User: What is the target?

Expert: It is a GST N-terminal domain-containing protein from Bermanella, possibly just one domain of it.

User: Here is the target sequence: MEKVASGLTLYVSDTCPYCTKVKKQVKHLNIPLTIKNLDRCHIYQKELLSGGGKAQVPCLKIDRSKGVEWVYRSEQIANYMDKKFQPKAKQRQLERASG

The starting binder is this nanobody (VHH): EVQLVESGGGLVQPGGSLRLSCVGSGRLDSSYNVGWYRQAPGQEPEFLARITTRGSLEYADSVKGRFTISRDLAKSTVYLQMDYLKPEDTAVYYCNAIDMRNYEYAWGQGTQVTVSS

Predicted complex (target, then binder):
Amino acid sequence: MEKVASGLTLYVSDTCPYCTKVKKQVKHLNIPLTIKNLDRCHIYQKELLSGGGKAQVPCLKIDRSKGVEWVYRSEQIANYMDKKFQPKAKQRQLERASG
Amino acid sequence: EVQLVESGGGLVQPGGSLRLSCVGSGRLDSSYNVGWYRQAPGQEPEFLARITTRGSLEYADSVKGRFTISRDLAKSTVYLQMDYLKPEDTAVYYCNAIDMRNYEYAWGQGTQVTVSS
Repeated sequence: MEKVASGLTLYVSDTCPYCTKVKKQVKHLNIPLTIKNLDRCHIYQKELLSGGGKAQVPCLKIDRSKGVEWVYRSEQIANYMDKKFQPKAKQRQLERASG
Repeated sequence: EVQLVESGGGLVQPGGSLRLSCVGSGRLDSSYNVGWYRQAPGQEPEFLARITTRGSLEYADSVKGRFTISRDLAKSTVYLQMDYLKPEDTAVYYCNAIDMRNYEYAWGQGTQVTVSS
């Protein structure tokens, strides 16, 4: 029901430095997603437990056509967001520099 | 997984005091950030106080000067001393904890505080 155009939901806590880093990346790439802060609502902990299997942050919930993926590692989350949302011009620049 | 149990709630008159306890089932040691929150019916949870792994204390403006958070590491317990209670402090009070080593999160089931004459 609370579907964002990107199909992405990020579960965070204010005191988690990996969450802070991922949130900064979301802002930098202007990624349209829902942020659910576990400090603000105990129901979000239950969502993580029942859906992803553990109440650990950060966690990216990815709504796909065939199901839901739960990604718990901040490095995996960051790599996903870079690949999906990094600007085309920057990617072309990086490709030319390596070539 | 650490489990948290709050206790110490009850009925108290305006101006009174209560001491809440948050007891951890395992190692609620200095590696955890522990906080207190409250929720009145139909409202979002309100942050009240937090004690960090480094021992820093954080308080919401609404309770600063009236509420005091403390930690007893030997008992795996975090306390919330609440003084000068007002009817608006009526809520279910929750503690939560995040393990700063693996960022696992735990939330207690809550304890009711009712401030009424």

Which site are we considering?

Expert: It includes the target's S13 to Y18, L38 to H42, Q45, L49 and A55 to V57, a mix of loops and helices. Numbering is sequential along each chain, not an antibody scheme. All structures and interface outcomes here are computed, not measured.

User: The first trial is Y105F, in the binder's CDR3. What does the tyrosine touch, and what happens?

Expert: Its contacts are unknown, because the starting design cannot be placed reliably. Y105F scores above the start and becomes the parent, the design on which further substitutions are made. F105 rests against target S13, L38 and D39 and forms a backbone-to-backbone hydrogen bond with A55. Only a hydroxyl is removed, which suggests that a nonpolar ring tip is easier to bury beside that leucine.

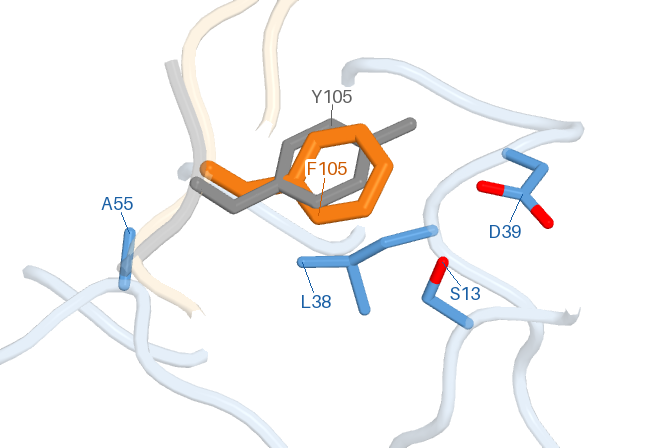
Y105F, with the old side chain gray, the new one orange, and target S13, L38, D39 and A55 blue. Only one of the repeated predictions is pictured each time, with dashes for its possible hydrogen bonds; the discussion ignores those that don't recur across predictions.

User: What about R50K/N96Y? R50 in CDR2 grazes target T15, while N96 in CDR3 has no consistent target contact.

Expert: The pair scores below the parent and is dropped, with no dependable pose. Tyrosine may be too bulky, or lysine a poor replacement in this setting; the trial cannot separate them.

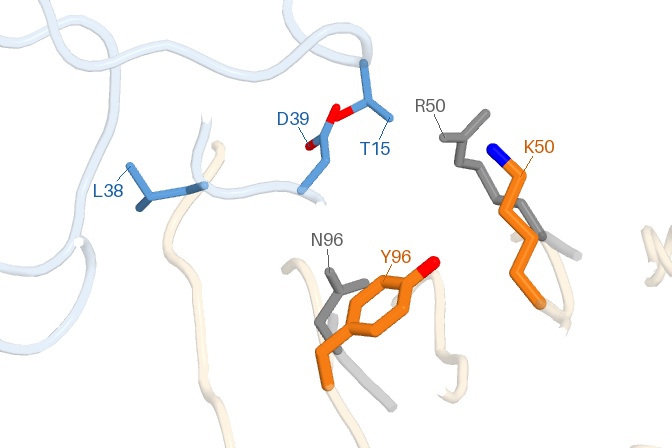
R50K/N96Y near target T15, L38 and D39.

User: And R50Y alone, changing that light contact with target T15?

Expert: It scores far below the parent, and its placement is uncertain. Such a faint contact hardly explains the loss, though a rigid ring may fit less well than a flexible, positively charged chain.

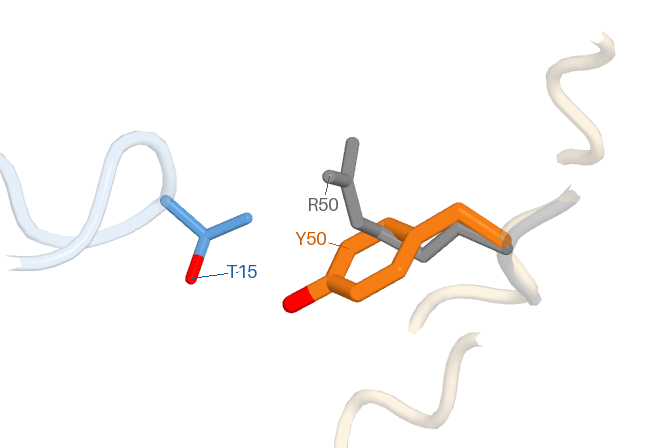
R50Y overlaid on the parent's pose, beside target T15.

User: Suppose R50Y comes with two CDR3 changes, as R50Y/I98W/E104M. R50 brushes target T15, I98 just reaches S13, T15 and V57, and E104 lies against Q56.

Expert: This also scores far below the parent, without a reliable pose. R50Y already does badly alone, so the effects of the large tryptophan and the lost glutamate charge remain unknown.

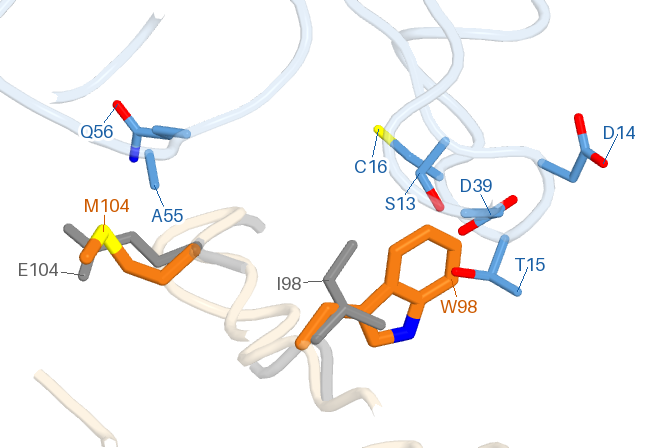
I98W/E104M overlaid on the parent's pose, near target S13, T15, C16 and Q56.

User: How does F105R fare, replacing the ring that meets target S13, L38 and D39?

Expert: It scores far below the parent, and no clear binding mode emerges. Arginine might seem a partner for target D39, but the spot probably favors nonpolar packing against L38 over burying a charge.

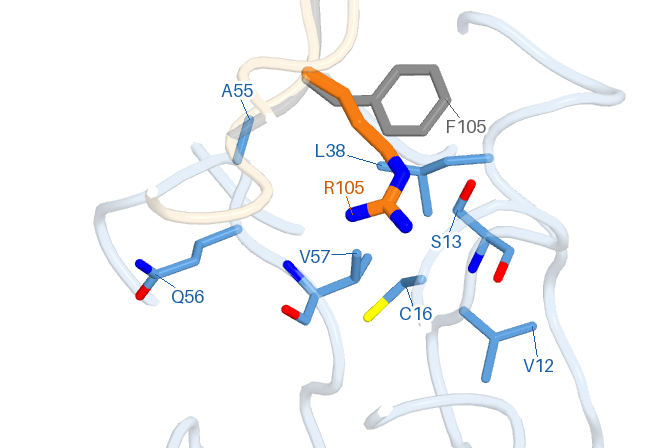
F105R overlaid on the parent's pose, near target S13, L38 and A55.

User: Consider R50K/N102D/Y103I. R50 skims target T15, and N102's backbone hydrogen-bonds to target Q56. Y103, also in CDR3, contacts target C16, P17, Y18 and V57, and pairs with V57's backbone.

Expert: The combination scores far below the parent and cannot be positioned with confidence. Backbone bonds can in principle survive substitution, so the added negative charge or altered packing may be unsettling the loop, but no single cause is isolated.

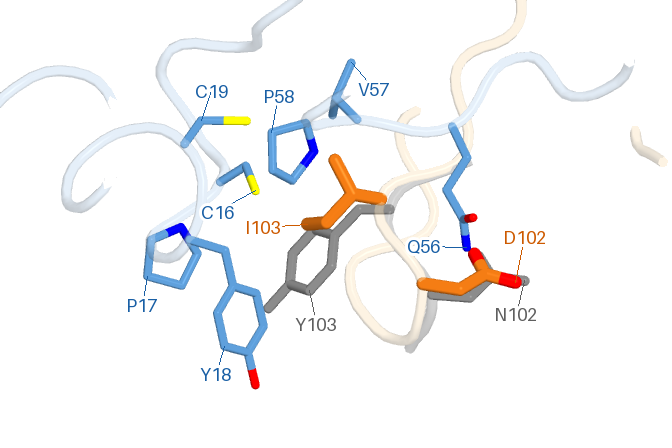
N102D/Y103I overlaid on the parent's pose, near target P17, Y18, Q56 and V57.

User: What does F105S do where the ring sits against target S13, L38 and D39?

Expert: Serine scores far below the parent's phenylalanine, leaving the pose unresolved. Small and polar, it probably leaves most of the ring's space empty.

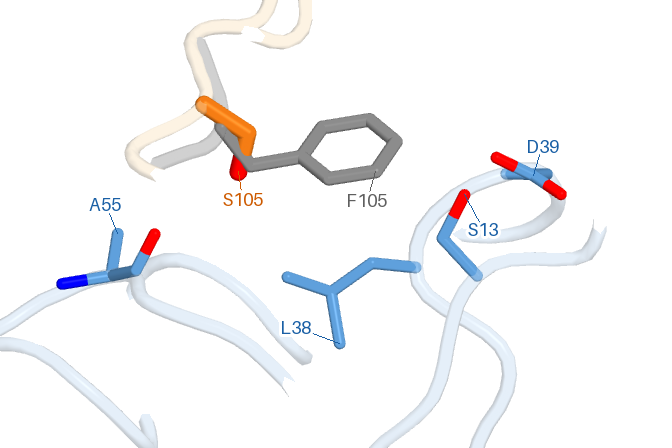
F105S overlaid on the parent's pose, near target S13, L38, D39 and A55.

User: Take R50L/Y103I, changing the slight touch on target T15 and the ring against target C16, P17, Y18 and V57.

Expert: Together they score far below the parent, with no trustworthy contacts to inspect. Losing the charge, the broad aromatic surface or both could be responsible.

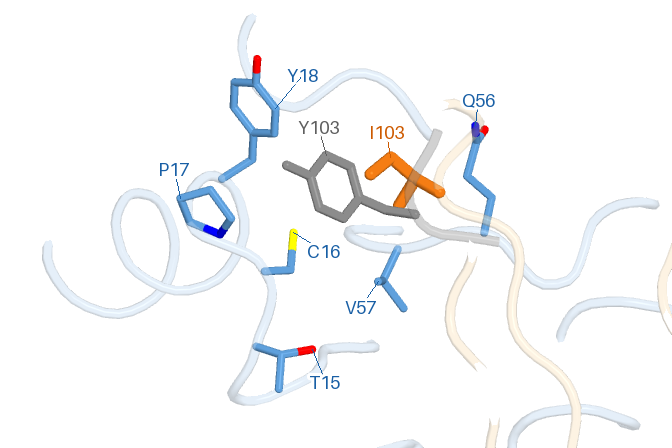
Y103I overlaid on the parent's pose, near target C16, P17, Y18 and V57.

User: And N102D/Y103A/F105V? The old residues' backbones bond to target Q56, V57 and A55 respectively, and the two rings cover patches around target P17 and L38.

Expert: That scores below the parent, so Y105F is still the only substitution kept. The pose is uncertain. Shrinking both rings plausibly removes packing, although the aspartate may contribute too.

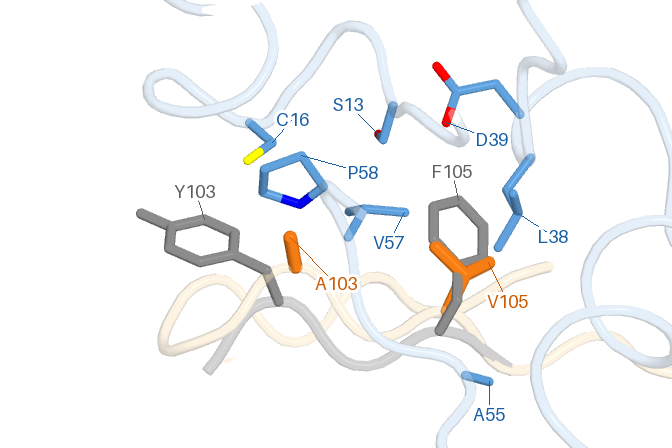
Y103A/F105V overlaid on the parent's pose, near target C16, L38, D39 and V57.

User: What happens with R50K/I98L/Y103T? R50 grazes target T15, I98 lightly meets S13, T15 and V57, and Y103 covers C16, P17, Y18 and V57.

Expert: It scores far above the parent and takes its place. K50 still only brushes target T15, but L98 now packs against C16. T103 contacts target Y18, keeps the backbone pairing with V57 and adds a side-chain hydrogen bond to that backbone. Elsewhere, binder N33 packs against target T15 and bonds to its backbone, while binder Q39 bonds to target H42.

Leucine branches farther from the backbone than isoleucine, which may let the loop seat better, and threonine supplies a hydroxyl close to the main chain. This trial alone cannot divide the credit.

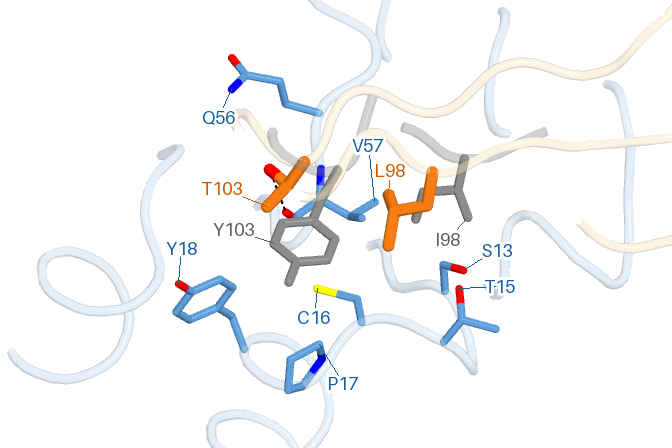
I98L/Y103T near target T15, C16, Y18 and V57.

User: On that parent, how does E104L do? The glutamate lies against target Q56.

Expert: The variant scores far below the parent and loses its well-defined pose. Glutamine's polar amide is probably a better neighbor for glutamate than for leucine, though the packing contact alone does not explain so large an effect.

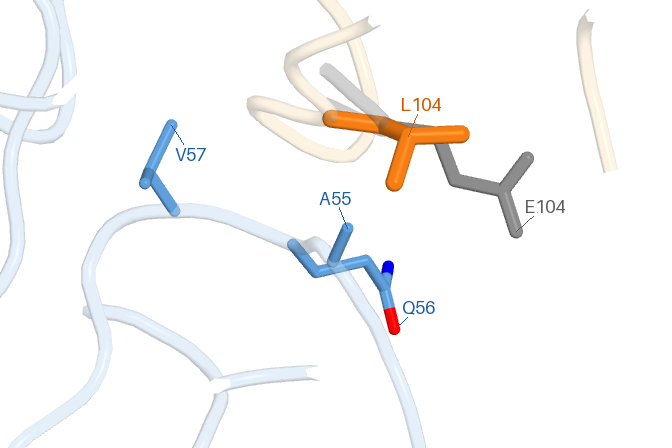
E104L overlaid on the parent's pose, near target A55, Q56 and V57.

User: K50R/T103Y restores two starting residues. K50 just reaches target T15, while T103 touches target Y18 and hydrogen-bonds to V57. What is the result?

Expert: It scores above the parent and is carried forward. R50 now packs against target T15, and Y103 spans P17, Y18 and V57 with the backbone pairing intact. Binder N33 trades its packing and its bond to target T15's backbone for a bond to the side chain. Target D39 gains a hydrogen bond from binder Y37 and packing from F105. The larger restored side chains may cover the surface better.

This design differs from the Y105F parent only by I98L, so that substitution by itself brings a large gain in that background.

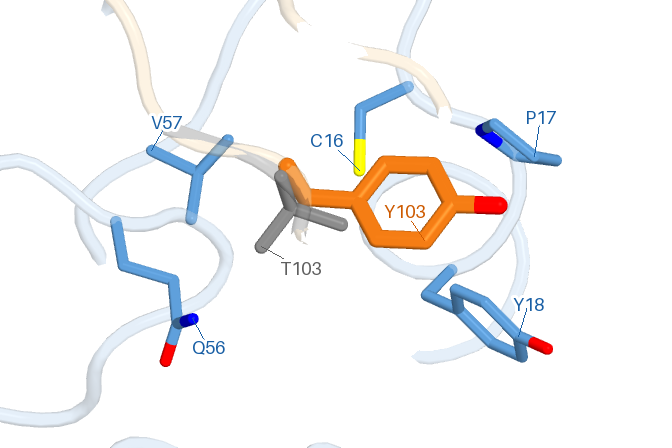
T103Y near target P17, Y18 and V57.

User: What about L98F/M100W/A106L in CDR3? L98 sits against target C16, M100 against P17, and A106 makes glancing contact with Q45.

Expert: These score far below the parent, with no convincing placement. All three add bulk, so crowding is a reasonable guess, though where is unclear.

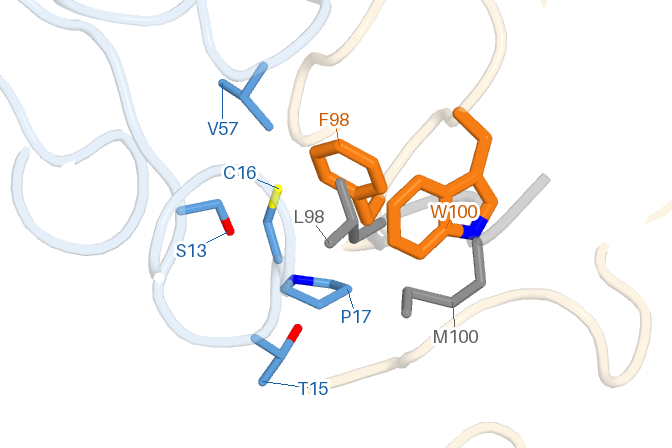
L98F/M100W overlaid on the parent's pose, near target C16, P17 and V57.

User: And R50L/A106L, where arginine rests on target T15 and alanine skims target Q45?

Expert: The pair scores far below the parent, and its contacts cannot be assigned. Leucine may lack the reach and polarity for position 50 or be too large at 106; neither substitution is tested alone.

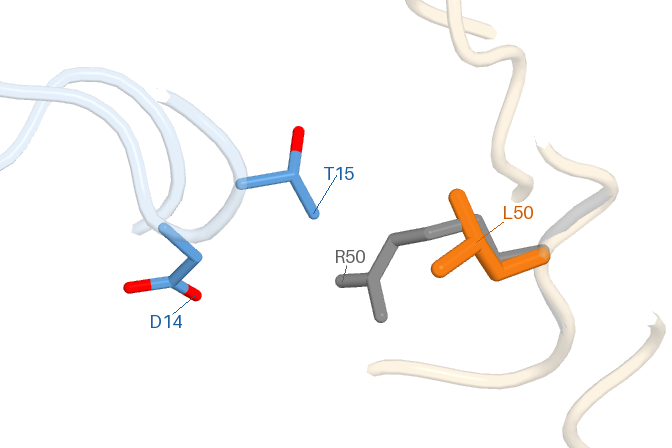
R50L overlaid on the parent's pose, beside target D14 and T15.

User: How about E104T/F105R? E104 meets target Q56, while F105 contacts target S13, L38, D39 and Q45 and pairs with A55's backbone.

Expert: It scores far below the parent, with no settled pose. That agrees with the earlier F105R result and may again reflect a charge replacing the ring. It says little about threonine.

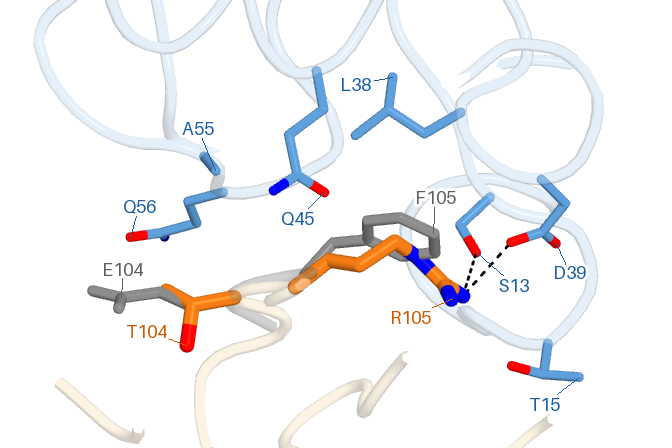
E104T/F105R near target L38, D39, Q45 and Q56.

User: Consider N33Q/R50L/Y103F. N33 in CDR1 hydrogen-bonds to target T15, R50 leans on the same residue, and Y103 lies across target P17, Y18 and V57.

Expert: This trial scores far below the parent, and the binding geometry is doubtful. The longer amide and the loss of arginine may disturb both contacts with target T15, so it does not show that the tyrosine hydroxyl is needed.

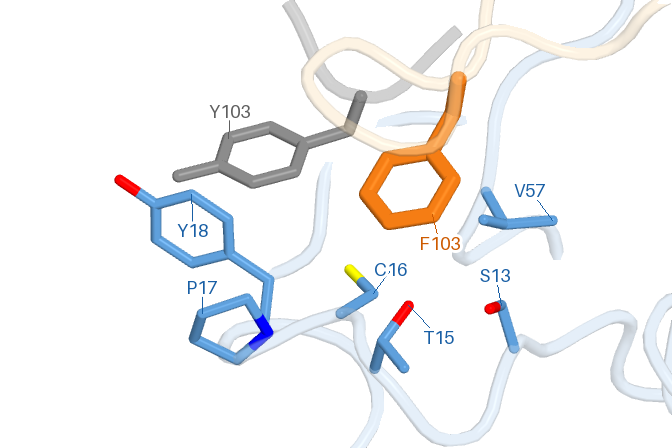
Y103F near target C16, P17, Y18 and V57.

User: What does L98W/Y103V do? The leucine touches target C16, and the tyrosine P17, Y18 and V57.

Expert: Scoring far below the parent, it is set aside. No reliable pose shows why, but tryptophan may overfill the space by target C16 while valine covers less of the neighboring surface.

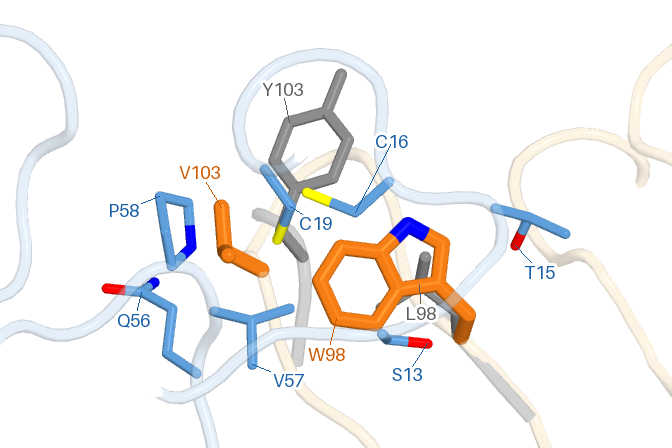
L98W/Y103V overlaid on the parent's pose, near target T15, C16 and V57.

User: Which design is best overall?

Expert: The one carrying I98L/Y105F, which scores far above the start and has a confidently predicted interface.

Its sequence is: EVQLVESGGGLVQPGGSLRLSCVGSGRLDSSYNVGWYRQAPGQEPEFLARITTRGSLEYADSVKGRFTISRDLAKSTVYLQMDYLKPEDTAVYYCNALDMRNYEFAWGQGTQVTVSS

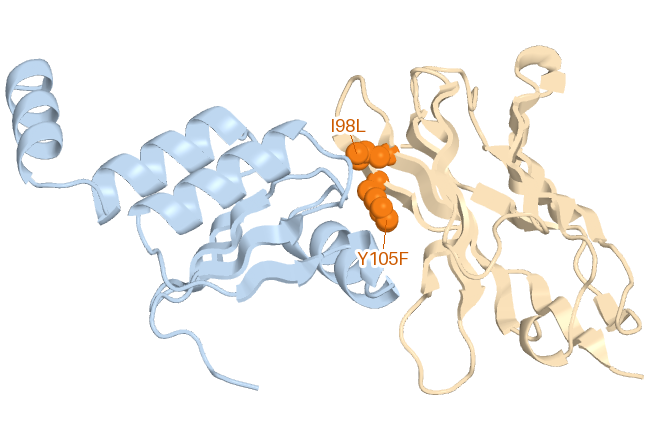
The whole complex, with the target pale blue, the binder pale orange and the I98L/Y105F side chains as orange spheres.

User: What does this target want from a binder?

Expert: The predictions favor a CDR3 that combines fitted nonpolar side chains with backbone hydrogen bonds to target A55, Q56 and V57. The clearest preferences are phenylalanine at binder 105, beside target L38, and leucine at 98, against target C16. They also favor keeping glutamate at 104, beside target Q56, and a long, positive side chain at 50, beside target T15. Binder R50 with Y103, whose ring covers target P17, Y18 and V57, scores above K50 with T103, though that pair is also accommodated.

In support, binder N33 bonds to target T15, N96 bonds to target D39, and M100 covers target P17. Framework residues Y37, Q39, P45, Y94 and W107 meet the target between L38 and Q45, but alternatives there are untested.

The predictions argue against arginine or serine at 105, tyrosine at 50 and leucine at 104. Aromatic residues at 96, 98 or 100 and leucine at 50 or 106 also look unfavorable, though that evidence comes only from combined substitutions.